Side-chain swaps in a minibinder against a DUF4352 domain-containing protein

The target was a DUF4352 domain-containing protein from unclassified Spirochaetota.

Target sequence: MSAESEGLTASLTFRDDAGLNREFGNEANPYRTEYNKMQFRRRMVFELTLSNGASQDYRFQLADCELQYGGKTVRATSAFQLIEEWRLMDSSRKMAAQKEPIIKKTLVATQKMVPPGTTLRGLVLFQGNLPAHGLARITIPGIEERSYLQFDYEF

Starting binder sequence: SFTASQLSDEDRFKLYDIAFNMVDLDAAELERFLKENGFSEEQIRYIMDAFAEFKRQLPGAGSPFLAVFFILLPTPEAKQEFVERYREFQ

Backbone model:
């Protein structure tokens, strides 16, 4: 999936559990979908490539990245949130300790300045009680207010 | 005084469920959900006070999940450690 707005160009590529398990290992993969008593099971991971072809700096803010489905909106999950979620689920703390370095290295930063001519790369995570199938809209803010990059994702 | 450890496991699960249905950190919306889900007046007062503390201490956090996680920490020391971890991460 690709989008362009005001000199920003971006692509989102879905990363499934099998591919992420191969890359990080089944035990260490921090992005795998999990069932638990709180039922926030669905983790949807996208590889972001965002290139700034405009003449001004772009301020990337992860909290403004959204996934919209069926009238609901979920915001992108931060590294801190995901680490704290694993700490909550892991009575021995071994799982969180294995996963934290991977999250810090691969999940896109909460904020990042993207100068002209440079590219931001990283994983973007959305999670929530999402159905098995559907059509989602993902939005990333553009350079100007109320401007955005838009992606239609069928899952 | 009332502490988060006095919330039942069922109440804790309800709070996380509320968090995953919220889009933004809206105090009025949180209070409404608490009333609709049968929380006592004492529980609501504690939760809303802790929510206000979360917003004051972590003004850029923006996550209903993080707010509920903070509310459910059992002691002021645990809450302060959470604040310090968040600030270090930024």
């Amino acid at each position: 999936m690709s989008a362009e707005s005001e000199g920003l160009t971006a692509s989102l590529t879905f990363r499934d559990d099998a591919g992420l398990n191969r890359e990080f290992g089944n035990e260490a993969n921090p992005y795998r979908t999990e069932y638990n008593k709180m039922q926030f099971r669905r983790r949807m991971v996208f590889e972001l490539t965002l290139s700034n072809g405009a003449s001004q700096d772009y301020r990337f803010q992860l909290a403004d990245c959204e996934l919209q489905y069926g009238g609901k909106t979920v915001r992108a999950t931060s590294a801190f949130q995901l680490i704290e979620e694993w700490r909550l689920m892991d009575s021995s703390r071994k799982m969180a300790a294995q996963k934290e370095p991977i999250i810090k290295k691969t999940l896109v930063a909460t904020q990042k300045m993207v100068p002209p001519g440079t590219t931001l790369r990283g994983l973007v995570l959305f999670q929530g009680n999402l159905p098995a199938h559907g059509l989602a809209r993902i939005t990333i803010p553009g350079i100007e207010e109320r401007s955005y990059l838009q992606f239609d994702y069928e899952f | 005084s009332f502490t988060a450890s006095q919330l039942s496991d069922e109440d804790r699960f309800k709070l996380y469920d509320i968090a995953f249905n919220m889009v933004d950190l809206d105090a009025a919306e949180l209070e409404r959900f608490l009333k609709e889900n049968g929380f006592s007046e004492e529980q609501i007062r504690y939760i809303m006070d802790a929510f206000a503390e979360f917003k004051r201490q972590l003004p850029g956090a923006g996550s209903p999940f993080l707010a509920v996680f903070f509310i459910l920490l059992p002691t002021p020391e645990a809450k302060q450690e959470f604040v310090e971890r968040y600030r270090e991460f930024q």

None of these binders was made or assayed; all structures and binding effects are computed predictions.

Trial 1. The starting design served as the first template. F89R replaced a phenylalanine in binder helix 5 that lay against target A79, F80, I83 and K104. Predicted affinity fell sharply, and the variant could not be placed reliably on the target. A charged side chain was probably a poor match for this largely nonpolar patch. The template kept F89.

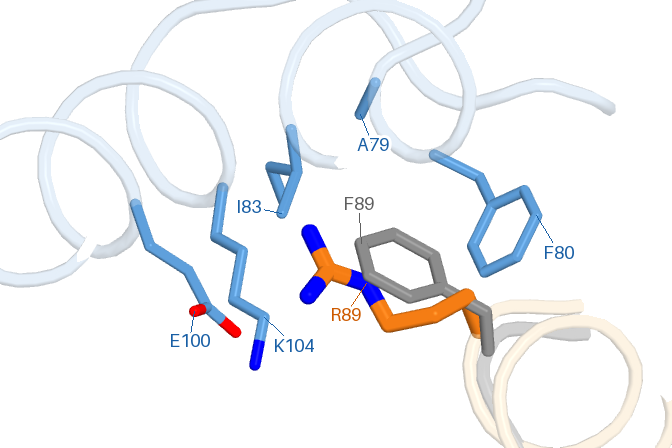
F89R, laid onto the template's pose near target A79, F80, I83 and K104, with the old side chain in gray, the new one in orange and target residues in blue. Throughout, dashed lines are the polar contacts of just the one model drawn; a bond that most other predictions lack is treated as absent in the text.

Trial 2. G62D changed a binder loop glycine that had no consistent contact with the target. The swap was predicted to be advantageous. The aspartate grazed target R75, and binder F65 gained a contact with target L88. A negative charge near the arginine may have helped, although no salt bridge was seen. This variant became the template.

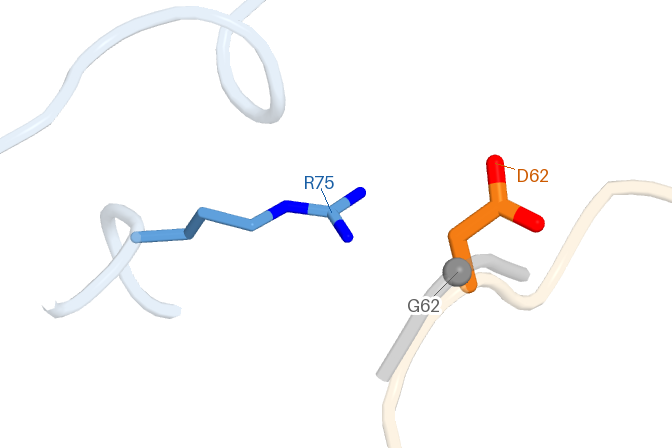
G62D beside target R75.

Trial 3. F13R replaced a ring in binder helix 1 that rested on M38, a loop residue of the target. The variant was predicted to bind worse. The arginine still touched M38 and also reached target Q39, so the contacts did not explain the decline. The swap was not retained.

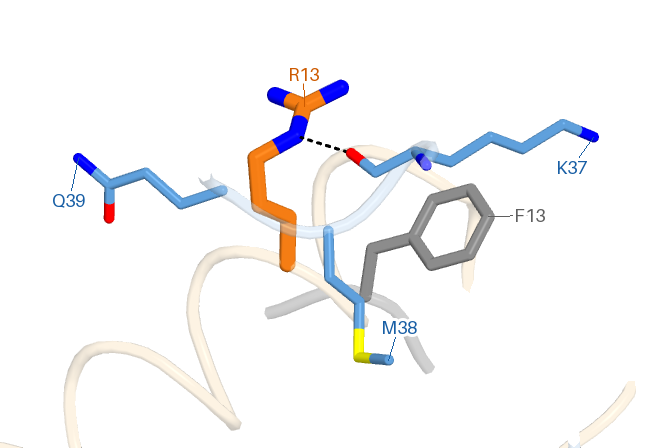
F13R with target K37, M38 and Q39.

Trial 4. F13L, Y16L and F82L turned three aromatic binder residues into leucines. In helix 1, F13 had touched target M38, and Y16 had touched M38 and L88; in helix 5, F82 had touched target F80 and E84. Predicted affinity fell. Both helix 1 leucines kept M38, but binder L16 lost target L88 and binder L82 lost target F80. Binder F65 also exchanged target Q81 for R41. The smaller side chains may have covered the surface less fully, though no single swap could be blamed. All three were discarded.

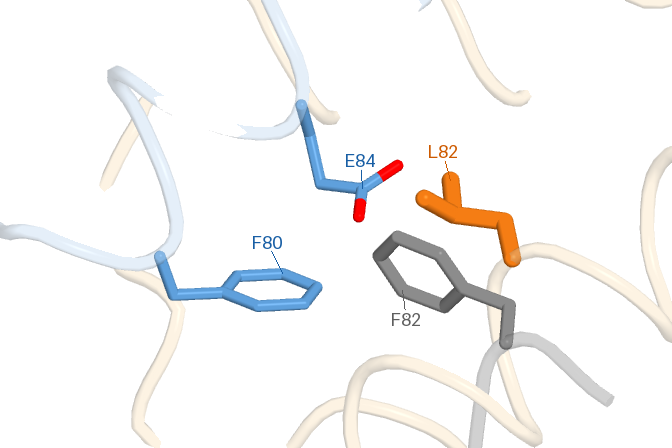
F82L with target F80 and E84.

Trial 5. F82M altered only the binder phenylalanine that spanned target F80 and E84. It was predicted to be damaging. Methionine retained F80 but not E84. Elsewhere, binder F13 lost target M38, and binder Y16 and F65 both lost target L88. Leucine and methionine had each kept just one of the two neighbors, suggesting that a broad ring was better able to reach both. F82 stayed.

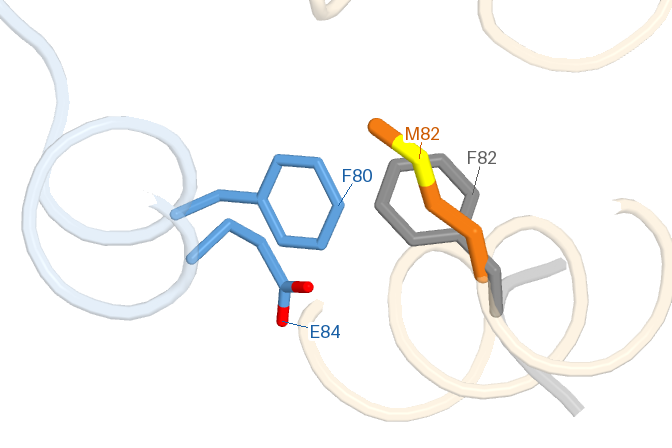
F82M with target F80 and E84.

Trial 6. R85I and F89L were combined in binder helix 5. R85 had lain against target F80 and formed a salt bridge with target E84, close to the like charge of target R87. F89 had covered target A79, F80, I83 and K104. The pair was predicted to be severely damaging, and no dependable binding arrangement emerged. Isoleucine cannot form a salt bridge and leucine offers less surface than phenylalanine, so either swap could have contributed. Neither was kept.

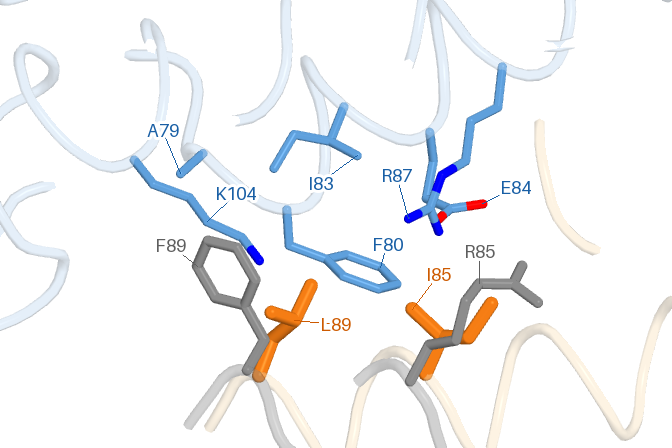
R85I and F89L with target A79, F80, I83, E84, R87 and K104.

Trial 7. Y16V shortened the binder tyrosine that touched target M38 and L88, while S63H replaced a binder loop serine hydrogen-bonded to target Q81. This variant was predicted to bind worse. The histidine preserved the hydrogen bond and lay against target R75 and Q81, whereas the valine lost both former partners and only brushed target R41. Binder F20 and F69 gained contacts with target Q127 and E84, respectively, but binder F65 lost target L88. The nonpolar losses may have outweighed the gains, although the two swaps were not separated. The template was unchanged.

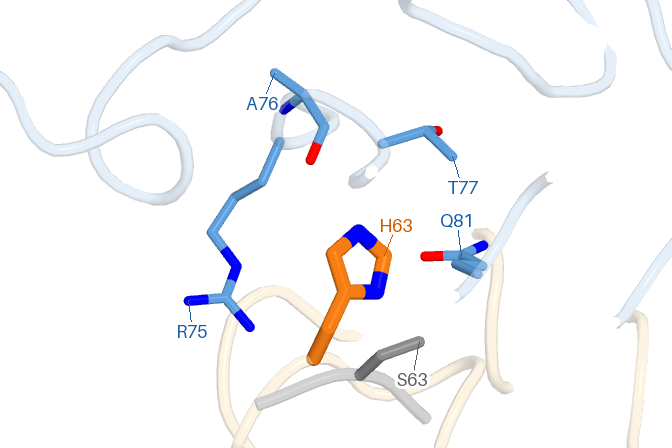
S63H with target R75, A76, T77 and Q81.

Trial 8. V23E, L66F and F89K were introduced together. Binder loop residue V23 had touched target T73 and R75, L66 in binder helix 4 had touched target F80, Q81 and E84, and binder F89 had occupied the patch around target I83. Predicted affinity dropped steeply, and the binder's position became uncertain. Lysine at position 89 echoed the charge introduced in trial 1 and was a plausible cause, but the other swaps may have shared in the loss. None was carried forward.

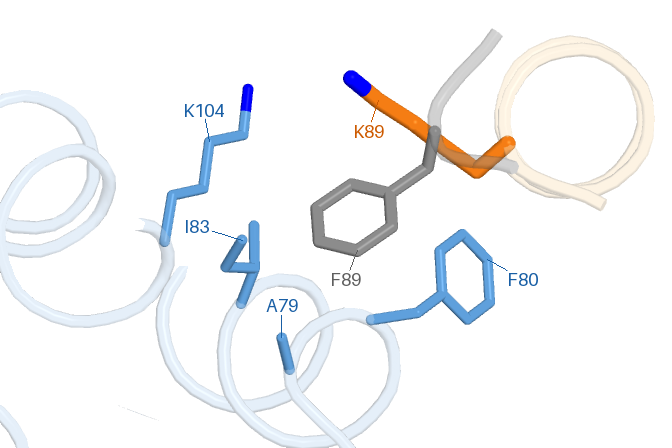
F89K with target A79, F80, I83 and K104.

Trial 9. Y16K and R85K placed lysines where binder Y16 had met target M38 and L88, and where binder R85 had met target F80 and paired with E84. The variant was predicted to bind much worse, with no trustworthy model of the complex. Lysine keeps arginine's charge but lacks its flat guanidinium group, which can both lie against a ring and pair with a carboxylate. That difference, a new charge beside target M38 and L88, or both could have been responsible. Both swaps were dropped.

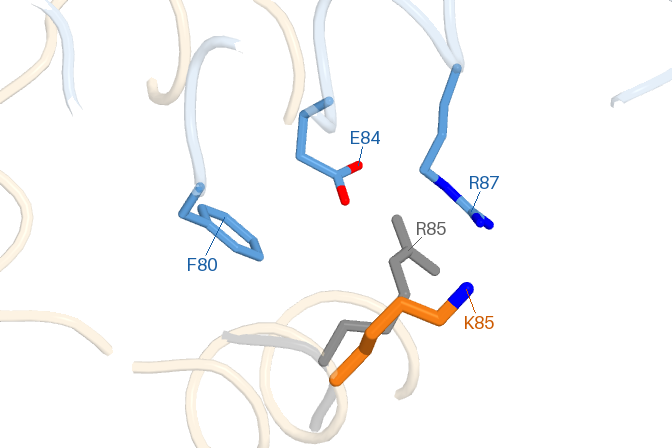
R85K, laid onto the template's pose near target F80, E84 and R87.

Trial 10. V23W enlarged the binder loop valine that sat against target T73 and the strand residue R75. Predicted affinity fell. The variant had no well-defined placement, so its contacts could not be assessed. Tryptophan may have been too bulky for a loop lying so close to the target strand. V23 was retained.

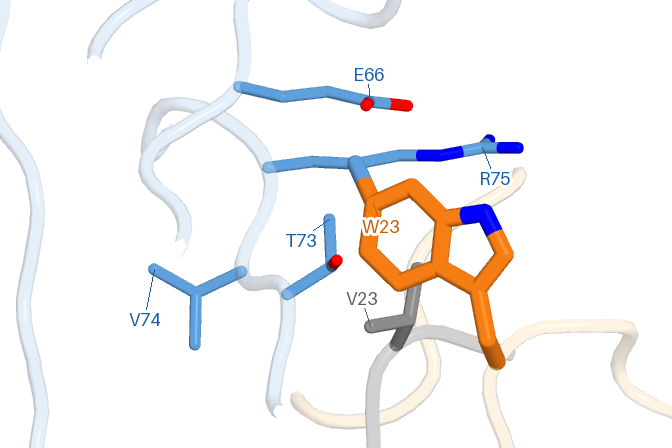
V23W with target E66, T73, V74 and R75.

Trial 11. F20D replaced a phenylalanine in binder helix 1 that leaned on target R41, and N37L changed a residue in binder helix 2 with no persistent target contact. Predicted affinity rose substantially. The aspartate formed a salt bridge with target K72, touched G128 and N129, and hydrogen-bonded to the N129 backbone, while the leucine remained out of contact. Binder F65 gained target R41 but lost target Q81 and E85, binder F69 picked up target E85, and binder Y16 lost target L88. An acid probably suited this basic, polar part of the target, although an indirect effect of N37L could not be excluded. Both swaps entered the template.

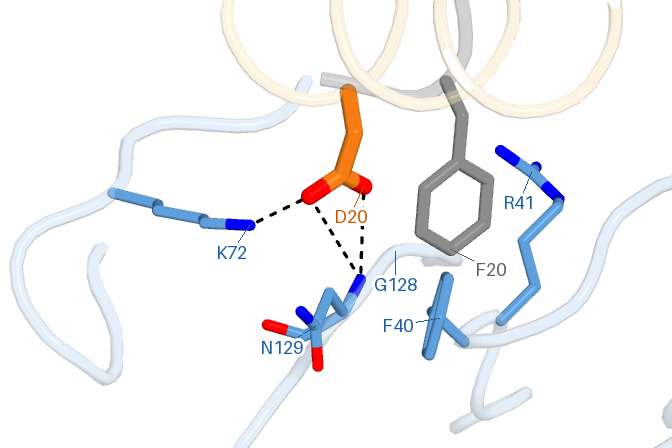
F20D with target F40, R41, K72, G128 and N129.

Trial 12. N21W, F65E and R85Y affected three binder helices. N21 in helix 1 had grazed target K72, F65 in helix 4 had rested on target R41, and R85 in helix 5 had touched target F80 and R87 while pairing with E84. The combination was predicted to be highly damaging, and the binder could not be positioned with confidence. Removal of the E84 salt bridge was one possible cause, alongside loss of the F65 ring and added bulk at position 21. The template stood.

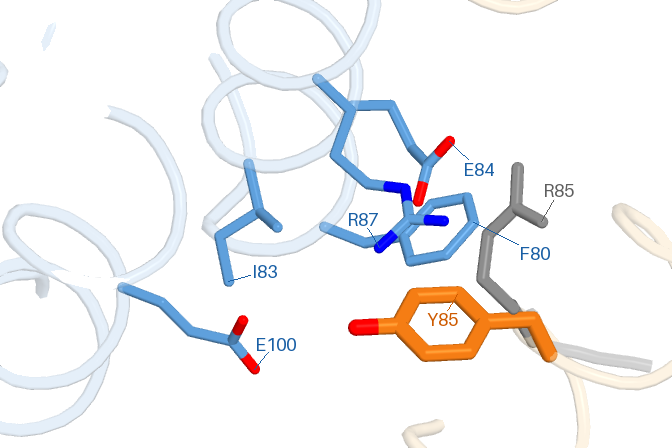
R85Y, laid onto the template's pose near target F80, I83, E84 and R87.

Trial 13. R85Q alone replaced the binder arginine that contacted target F80 and R87 and formed the salt bridge with E84. The variant was predicted to bind far worse and yielded no reliable complex. Glutamine is polar but shorter and neutral. Pairing with E84 and covering F80 therefore appeared to matter more than relieving any repulsion from target R87. R85 was kept.

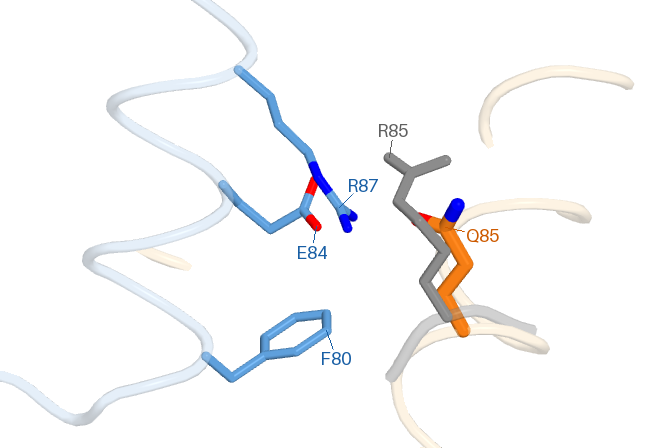
R85Q with target F80, E84 and R87.

Trial 14. Y16F removed the hydroxyl from binder Y16, which in this template touched only target M38. The swap was predicted to be damaging. Phenylalanine kept M38 and added target L88, and binder F69 gained target E84, while binder D20 lost its contact with target G128 and its hydrogen bond to N129. These mixed changes offered no clear explanation. The swap was set aside.

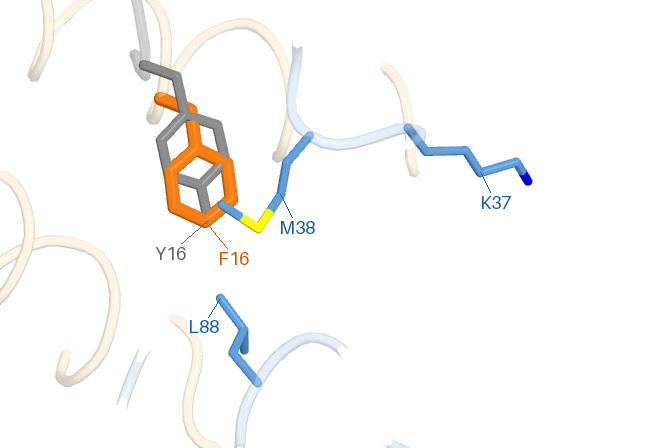
Y16F with target K37, M38 and L88.

Trial 15. F13R, Y16M and L73N were applied together. Binder F13 now touched target K37, binder Y16 touched target M38, and binder loop residue L73 had no regular target contact. The variant was predicted to bind better. Binder R13 lay against target M38, binder M16 against target R41, and binder N73 remained out of contact. In helix 4, binder F65 and F69 both gained target Q81, and F69 also gained E84. Binder D20 lost its K72 salt bridge, G128 contact and N129 hydrogen bond. The benefit may have come from a resettling of the interface, but could not be assigned to one swap. F13R alone had been unfavorable in trial 3, so its effect may have depended on context. All three swaps joined the template.

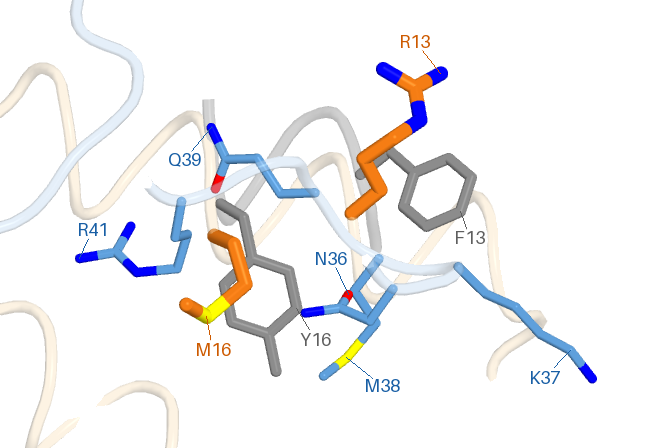
F13R and Y16M with target N36, K37, M38, Q39 and R41.

Trial 16. D17L, E81Y and R85E changed three charged binder residues. D17 in helix 1 had lightly touched target Q39, and E81 in helix 5 had formed a salt bridge with target R93. R85 had paired with target E84 and touched F80 and R87, near the positive charges of both R87 and R93. Predicted affinity fell heavily, and the binding arrangement was unresolved. The swaps removed two salt bridges and would have set an acid opposite target E84, a likely but not isolated source of the loss. None was adopted.

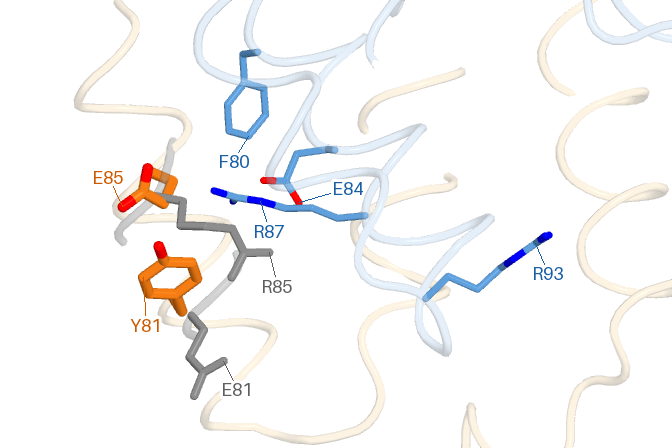
R85E and E81Y with target F80, E84, R87 and R93.

The best design overall came from trial 15 and carried F13R, Y16M, F20D, N37L, G62D and L73N. It had a confidently modelled interface and was predicted to bind far better than the starting design.

Final binder sequence: SFTASQLSDEDRRKLMDIADNMVDLDAAELERFLKELGFSEEQIRYIMDAFAEFKRQLPGADSPFLAVFFILNPTPEAKQEFVERYREFQ

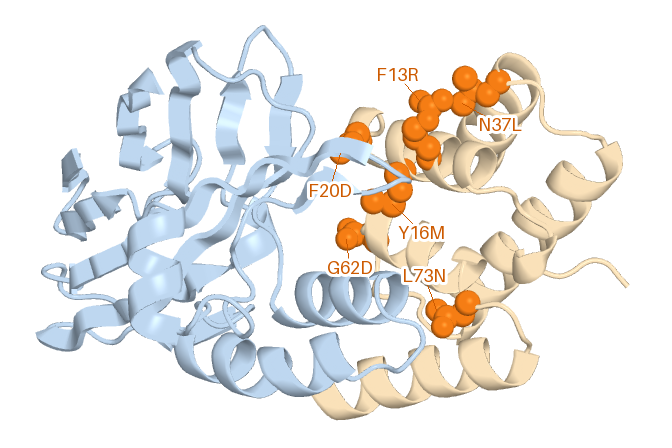
The final complex, with the target in pale blue, the binder in pale orange and side chains that differ from the start as orange spheres.

The predictions favored a binder that covered the target's helical face around F80 with aromatic and other nonpolar side chains. Binder L66, F82, Y86 and F89 all met F80, while binder F65, F69 and L72 extended the interface across target Q81, E84, E85 and L88. Single swaps supported phenylalanine at binder positions 82 and 89 and arginine at 85, where it lay against target F80 and paired with E84. Every variant that altered position 85 or 89 was predicted to bind far worse.

Around this core, the predictions favored acids facing the target's basic residues. Binder D62 helped when introduced near target R75, and in the final model binder E81 paired with target R93 and binder D20 with target R41, although neither of those two was tested alone. Binder V23 hydrogen-bonded through its backbone to target R75. Positions 13 and 16 appeared to depend on context, with arginine and methionine favored only as part of a combination. The changes to avoid, on these predictions, were a positive charge at binder position 89, replacement of the arginine at 85, loss of the ring at 82 and a bulky residue at 23.